Interviewer: The starting design is a 90-residue minibinder set against endoribonuclease YbeY from an Acidimicrobiaceae bacterium.

Target: MAAATSGAVVHAFDERSQPPPGRDGLRTERWAGLAAAVLRDEGVRRGELGLRFVDPGAMSELNSSHMGSAGPTDVLAFPIDGAGDSVHLPEQIPLLGDVVVCPAYAAEQAPEHAGGGHDGSLGDELALLVVHGVLHVLGYDHQSDADAEMMQARERQLLAAHYRRR

Starting binder: GKEAWIEFLASMLAQAASYMMEREGLEDSDIDRVIDHYVKKLGRRVRIYSFKPLIEGGLAIVELTDEEIRRLKKLIREKLKELIEEARRR

Co-folded model of the target and the binder:
Amino acid sequence: MAAATSGAVVHAFDERSQPPPGRDGLRTERWAGLAAAVLRDEGVRRGELGLRFVDPGAMSELNSSHMGSAGPTDVLAFPIDGAGDSVHLPEQIPLLGDVVVCPAYAAEQAPEHAGGGHDGSLGDELALLVVHGVLHVLGYDHQSDADAEMMQARERQLLAAHYRRR
Amino acid sequence: GKEAWIEFLASMLAQAASYMMEREGLEDSDIDRVIDHYVKKLGRRVRIYSFKPLIEGGLAIVELTDEEIRRLKKLIREKLKELIEEARRR
């Protein structure tokens, strides 16, 4: 029996060349599932999103050449079609964009983000970065203090609904 | 650098192209049309958002020259052929 499938698809890619010991809780299907849940709750019914996990060197190469900062960053987001800013033929699947996360750098930064429900762990940090990156692919922005507050409130709602600490 | 970006974009678009070809049952004769489709979606001005907790949210635009677009298409083709071959072994 075939089930009808609809909704956005998240493709996860672990592109790290030397995975850290114990994999640091990085199960790509877990994070792809969180990203897919965000897309669903944001009303995205069709589309593909890439979720990539990279080493610090790769992240630094991508970030430093175009952002004026040295070194890696927490997350990069690359909207392509985004949240429906173009007309699509019925059979075409939108390419929403990609989110790139560096787990090693996230692990270094996570303790500084403890607070407000975030326990300073890599797991909480990755969850935050995935939700944050997906919302940016969909067009959320920090243009004003009000926009920033709305995005943060939405992040909290999505994390509460879809992320469980292990 | 910019070469790292072109490589990243090629991987991203080749993967998207591979999924489209598998989903639609397309054949090797369709490769160039699929590549052109995704390069057109990308455009010449690629938007990148970079975020750190202590840094202003950053939008960068990577503009691609005609030569870089040709190189991008060549890289996509190489990666796409590898992905198609891998899928056929499954």
């Amino acid at each position: 029996m075939a089930a009808a499938t609809s909704g956005a698809v998240v493709h996860a890619f672990d592109e790290r060349s030397q995975p850290p010991p114990g994999r640091d809780g990085l199960r790509t299907e877990r994070w792809a599932g969180l990203a897919a849940a965000v897309l669903r709750d944001e009303g995205v019914r069709r589309g593909e999103l890439g979720l990539r996990f990279v080493d610090p060197g790769a992240m630094s190469e991508l970030n430093s050449s175009h952002m004026g900062s040295a070194g890696p960053t927490d997350v990069l987001a690359f909207p392509i079609d985004g949240a429906g800013d173009s007309v699509h033929l019925p059979e075409q699947i939108p390419l929403l964009g990609d989110v790139v996360v560096c787990p090693a750098y996230a692990a270094e930064q996570a303790p500084e983000h403890a607070g407000g429900g975030h326990d300073g762990s890599l797991g909480d940090e990755l969850a935050l970065l995935v939700v944050h990156g997906v919302l940016h692919v969909l067009g959320y922005d920090h243009q004003s203090d009000a926009d920033a507050e709305m995005m943060q409130a939405r992040e909290r709602q999505l994390l509460a609904a879809h992320y469980r600490r292990r | 650098g910019k070469e790292a970006w072109i490589e990243f974009l090629a991987s991203m678009l080749a993967q998207a192209a591979s999924y489209m070809m598998e989903r639609e049952g397309l054949e090797d004769s369709d490769i160039d049309r699929v590549i052109d489709h995704y390069v057109k979606k990308l455009g010449r001005r690629v938007r990148i958002y970079s975020f750190k907790p202590l840094i202003e949210g950053g939008l960068a635009i990577v503009e691609l020259t005609d030569e870089e677009i040709r190189r991008l298409k060549k890289l996509i083709r190489e990666k796409l052929k590898e992905l198609i071959e891998e899928a056929r072994r499954r």

How does it sit?

Designer: All structures and binding outcomes here are computed estimates, with no measurement behind them. The binder's first helix lies across the target, with W5 and F8 against target L62 and F78, and Y19 and R23 by the strands carrying target H11, F13 and E48. Binder Y49 pairs its backbone with target A77, and the loop that follows reaches target H132 and H136. Each step is compared with the parent, meaning the best design so far.

Interviewer: The first change is S50F. What does the serine do, and what follows from replacing it?

Designer: This loop residue hydrogen-bonds to target N63 and T73 and rests against M67. With phenylalanine, predicted binding is about unchanged, so the parent stays. The ring keeps the M67 contact but cannot make those hydrogen bonds, which suggests they contribute little or that its packing compensates.

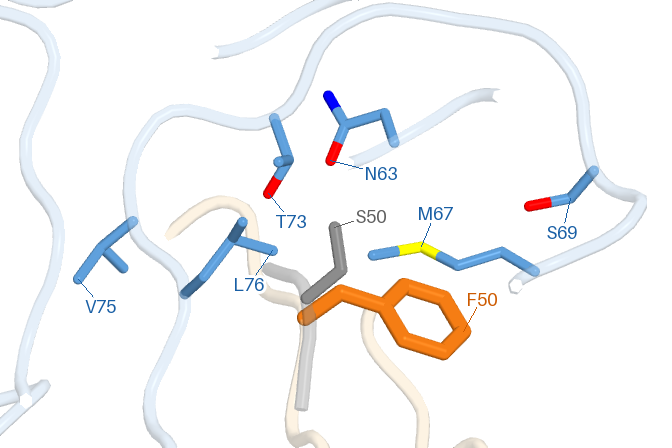
S50F near target N63, M67 and T73, with the old side chain gray, the new one orange and target residues blue. Throughout, dashed lines are the polar contacts of just the one model drawn; some don't hold up in repeat predictions, and the text doesn't count them.

Interviewer: What about Y19T, in the first helix?

Designer: The tyrosine lies against target H11 and F13. Threonine ranks worse and is dropped. It only grazes target E48, and binder R23 loses its contact with target I93, while some loop contacts shift. Threonine is probably too short to reach across to the target's strands.

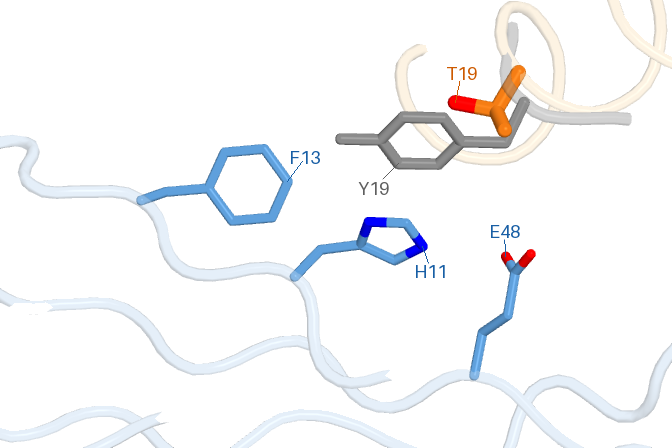
Y19T with target H11, F13 and E48.

Interviewer: And K52G?

Designer: That loop lysine leans on target T73. Removing its side chain is predicted to be harmless, though no gain, and the parent stands. Glycine just brushes target T73, D74 and H132, so the lysine's packing seems dispensable.

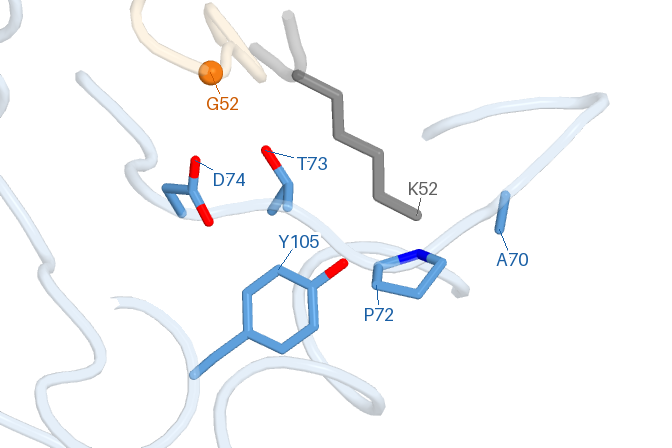
K52G beside target T73, D74 and Y105.

Interviewer: How does V62I fare?

Designer: The valine, on the binder's second strand, touches target H66. Isoleucine ranks about the same and is not kept. It meets the same histidine, and binder W5 gains a hydrogen bond to target S65. The extra carbon apparently adds little.

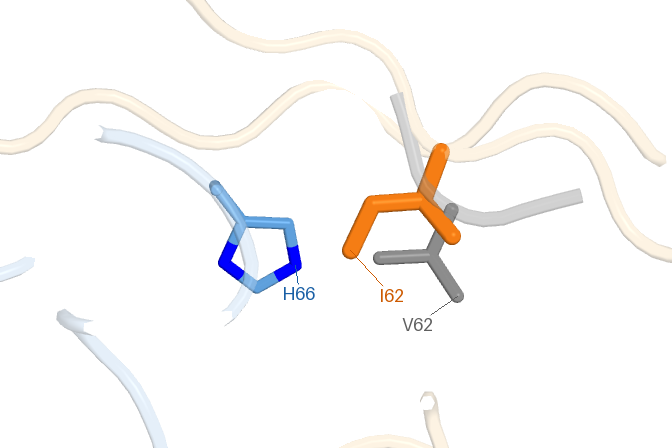
V62I next to target H66.

Interviewer: G58D puts a charge into a loop. What happens?

Designer: The glycine makes only glancing contact with target M67. Aspartate is predicted to be tolerated, without displacing the parent. It settles against M67, while binder F51 loses its backbone hydrogen bond with target D74. The gain and loss may offset each other.

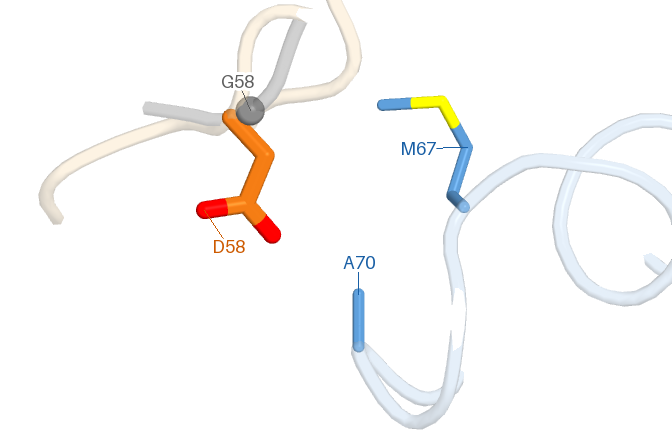
G58D with target M67 and A70.

Interviewer: What does Y19R do?

Designer: It again replaces the tyrosine resting on target H11 and F13. Predicted binding is improved, and this becomes the parent. Arginine lies against H11, hydrogen-bonds to it and forms a salt bridge with target E48. Some loop contacts shift too, but they do so with threonine as well. The likelier explanation is that arginine has the reach threonine lacks, plus a charge that complements the glutamate.

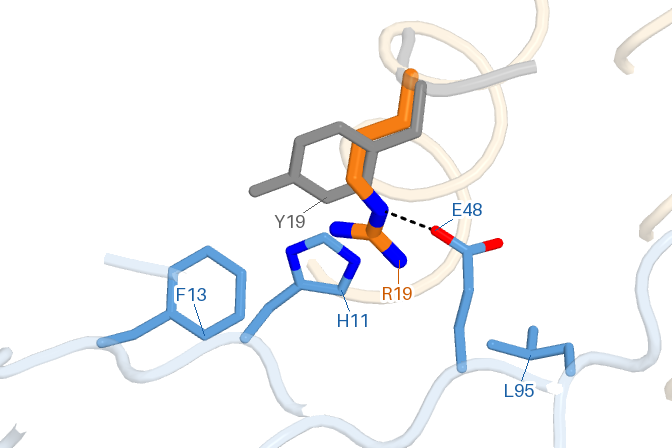
Y19R among target H11, F13 and E48.

Interviewer: A turn away on that helix, how about A16Y?

Designer: The alanine sits against target L95. With tyrosine the design is less likely to bind, by the model, so alanine stays. The ring contacts target E48, L95 and D98, and its hydroxyl hydrogen-bonds to D98 and the backbone of G50. But binder R19 loses its salt bridge with E48. The bulky ring may be gaining its contacts at the expense of a more valuable one.

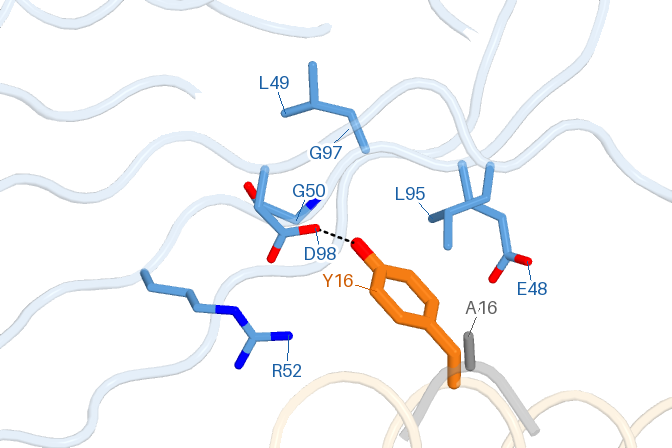
A16Y with target E48, G50, L95 and D98.

Interviewer: And R23V, further along?

Designer: This arginine also forms a salt bridge with target E48, and it lies against I93. Valine reduces predicted binding and is set aside. It has no lasting contact with the target, presumably because it lacks both the length and the charge.

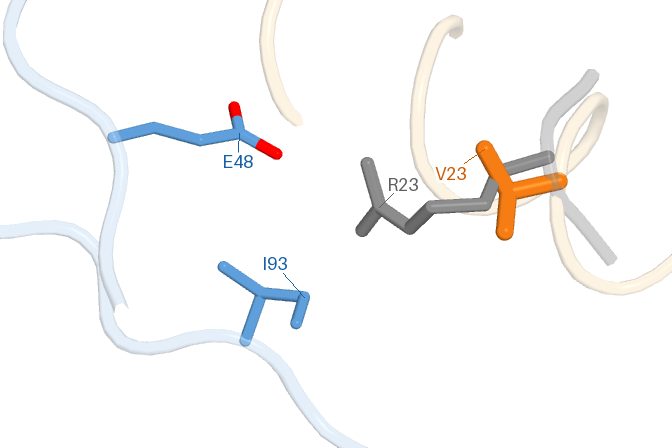
R23V with target E48 and I93.

Interviewer: Back in the loop, what comes of K52F?

Designer: In this parent the lysine touches target D74 and hydrogen-bonds to Y105. The change is predicted to be harmful and is not carried forward. Phenylalanine rests on target T73 and Y105, without the hydrogen bond. Since glycine is tolerated in the earlier parent, a rigid ring fitting this fairly polar spot poorly seems a likelier cause than the loss of lysine.

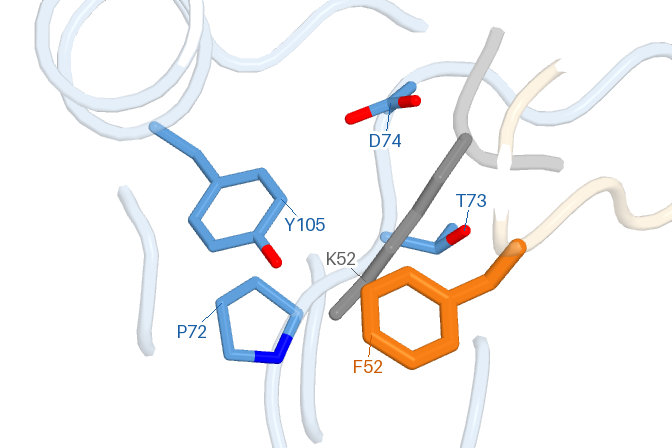
K52F near target T73, D74 and Y105.

Interviewer: What about K52G on the present parent?

Designer: It removes that same lysine from target D74 and Y105. The ranking hardly moves, and the parent is retained. Glycine makes a backbone hydrogen bond to target T73. This supports the idea that the position can do without a side chain, even though an unsuitable one carries a cost.

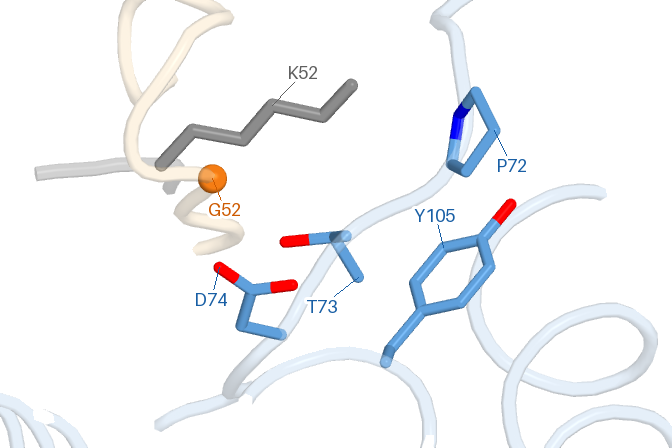
K52G with target P72, T73, D74 and Y105.

Interviewer: Next door is F51R. How does that go?

Designer: The phenylalanine nestles against target V75, H132 and H136, and its backbone hydrogen-bonds to T73 and V75. Arginine ranks better and joins R19 in the new parent. It forms salt bridges with target D74 and E125, hydrogen-bonds to H113 and lies along L129 and H132. The old backbone bonds go, as do binder S50's contacts with target N63 and M67. Pairing with the acidic residues probably outweighs those losses, while arginine's long hydrocarbon stem still supplies packing.

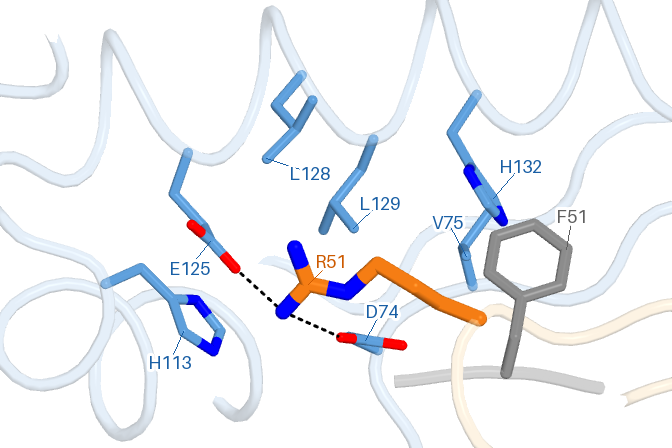
F51R among target D74, H113, E125, L129 and H132.

Interviewer: What does A4H bring, near the start of the first helix?

Designer: The alanine touches target E61. Histidine leaves predicted binding essentially unchanged and is not adopted. It adds a hydrogen bond to E61, but binder G1 and W5 lose theirs to the backbone of target E61 and L62. That looks like an even trade.

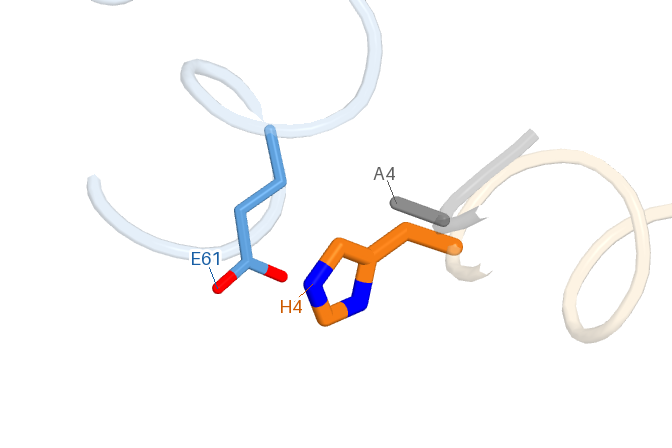
A4H beside target E61.

Interviewer: And G57S?

Designer: This loop glycine hydrogen-bonds through its backbone to target H142. Serine is predicted to be neutral, so the parent holds. The same bond persists, and since it needs no side chain, serine probably has little to add.

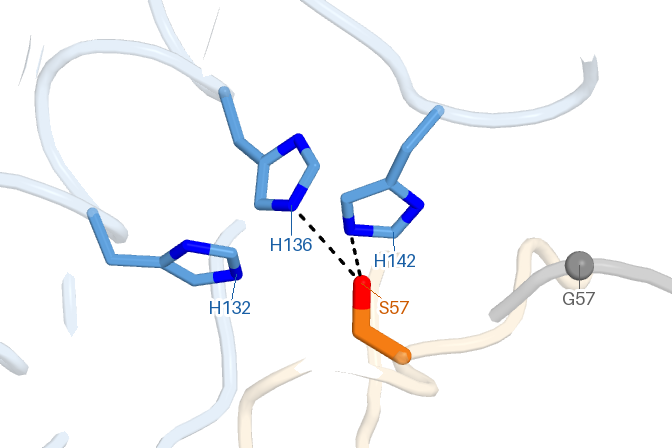
G57S near target H132, H136 and H142, with the old binder laid onto the new pose.

Interviewer: How does L13W compare with the parent?

Designer: The leucine, in the first helix, only skims target I80 and L95. Tryptophan ranks far worse and is discarded. It makes fuller contact with both residues, so the contacts do not explain the large drop. One possibility is that so big a ring strains the binder's own fold or the seating of its helix.

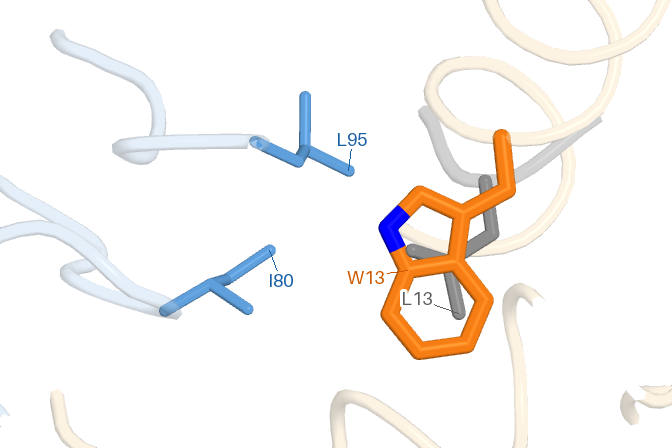
L13W with target I80 and L95.

Interviewer: W5L makes the opposite swap on the same helix. What is the result?

Designer: The tryptophan lies against target L62, S65 and F78 and hydrogen-bonds to the backbone of L62. Leucine is predicted to be advantageous, and it enters the parent. It touches only L62, and binder G1 loses its backbone bond with target E61, so the contacts offer no clear reason. Perhaps a smaller, helix-favoring side chain lets this end sit more comfortably.

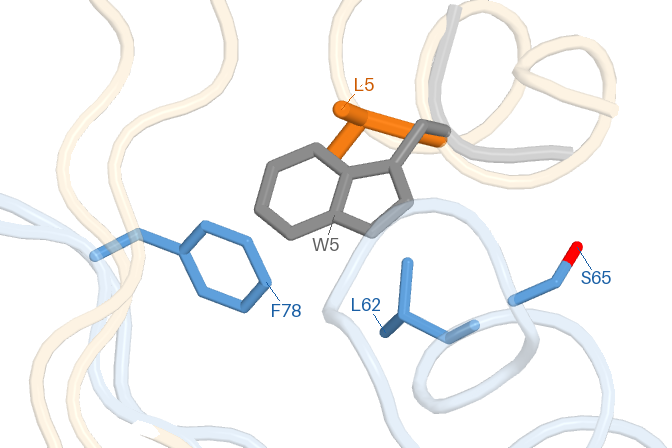
W5L with target L62, S65 and F78.

Interviewer: What about L54Q?

Designer: That loop leucine has no consistent contact with the target. Glutamine ranks about level, leaving the parent as it is. It finds no regular partner either, which probably explains why polarity matters little here.

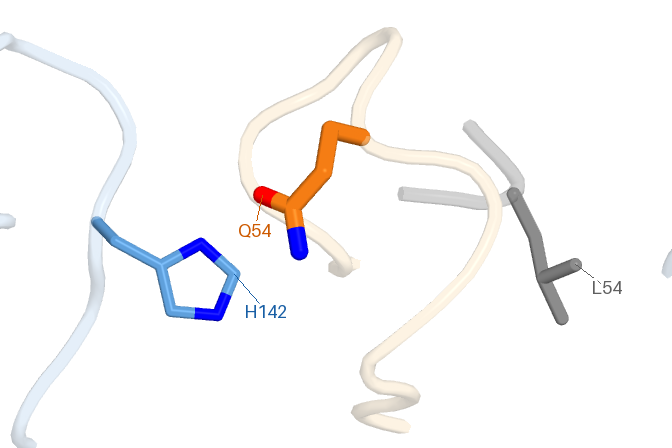
L54Q and target H142, with the old binder overlaid on the new pose.

Interviewer: And A60R, on the second strand?

Designer: The alanine scarcely reaches target M67. Predicted binding is much the same with arginine, so it is not taken up. It lies against target H66 and M67, while packing is lost between binder F8 and target R52, and between binder R19 and target E48. This arginine forms no salt bridge, which may be why its charge brings no benefit.

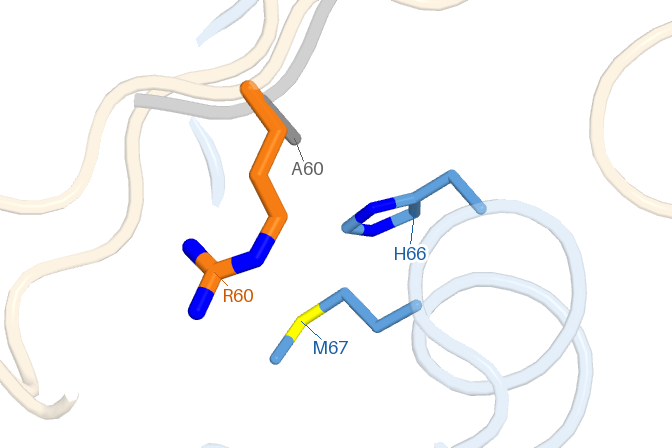
A60R beside target H66 and M67.

Interviewer: Which design is best overall?

Designer: The one carrying W5L+Y19R+F51R. It ranks far better than the start, and its interface is predicted with confidence.

Its sequence: GKEALIEFLASMLAQAASRMMEREGLEDSDIDRVIDHYVKKLGRRVRIYSRKPLIEGGLAIVELTDEEIRRLKKLIREKLKELIEEARRR

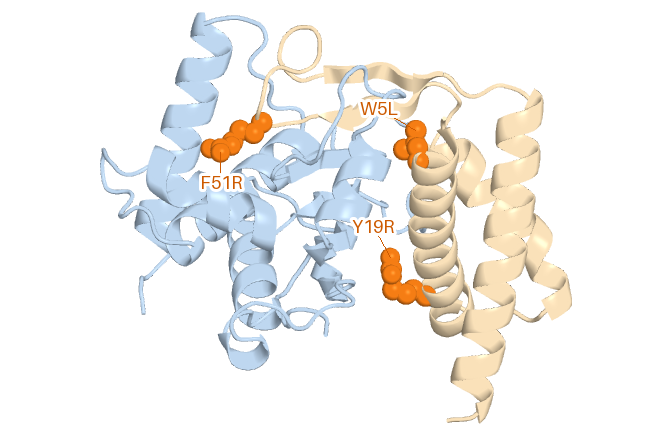
The whole final complex, with the target pale blue, the binder pale orange and the side chains of W5L+Y19R+F51R as orange spheres.

Interviewer: So what does this target want from a binder?

Designer: The predictions favor a hydrophobic helix face with polar anchors around it. Binder L5 and F8 meet target L62, with F8 also covering F78 and V100. Binder M12 meets target I80, a small A16 fits against target L95, and Q15 hydrogen-bonds to target R52. Alongside, binder I48 and Y49 lie on the target strand from L76 to P79, with Y49 pairing backbone to backbone.

They also favor long, positive side chains where acidic partners are within reach: binder R19 and R23 at target E48, and R51 at target D74 and E125. Binder K41 pairs similarly with target D81.

They disfavor short, uncharged replacements at binder positions 19 and 23, and bulky aromatics at 13, 16 and 52, while leucine is preferred to tryptophan at 5. The changes tried at 4, 50, 54, 57, 58, 60 and 62 make little difference. Extra contact alone is a poor guide to predicted binding here, and a side chain's fit in size and charge appears to matter more.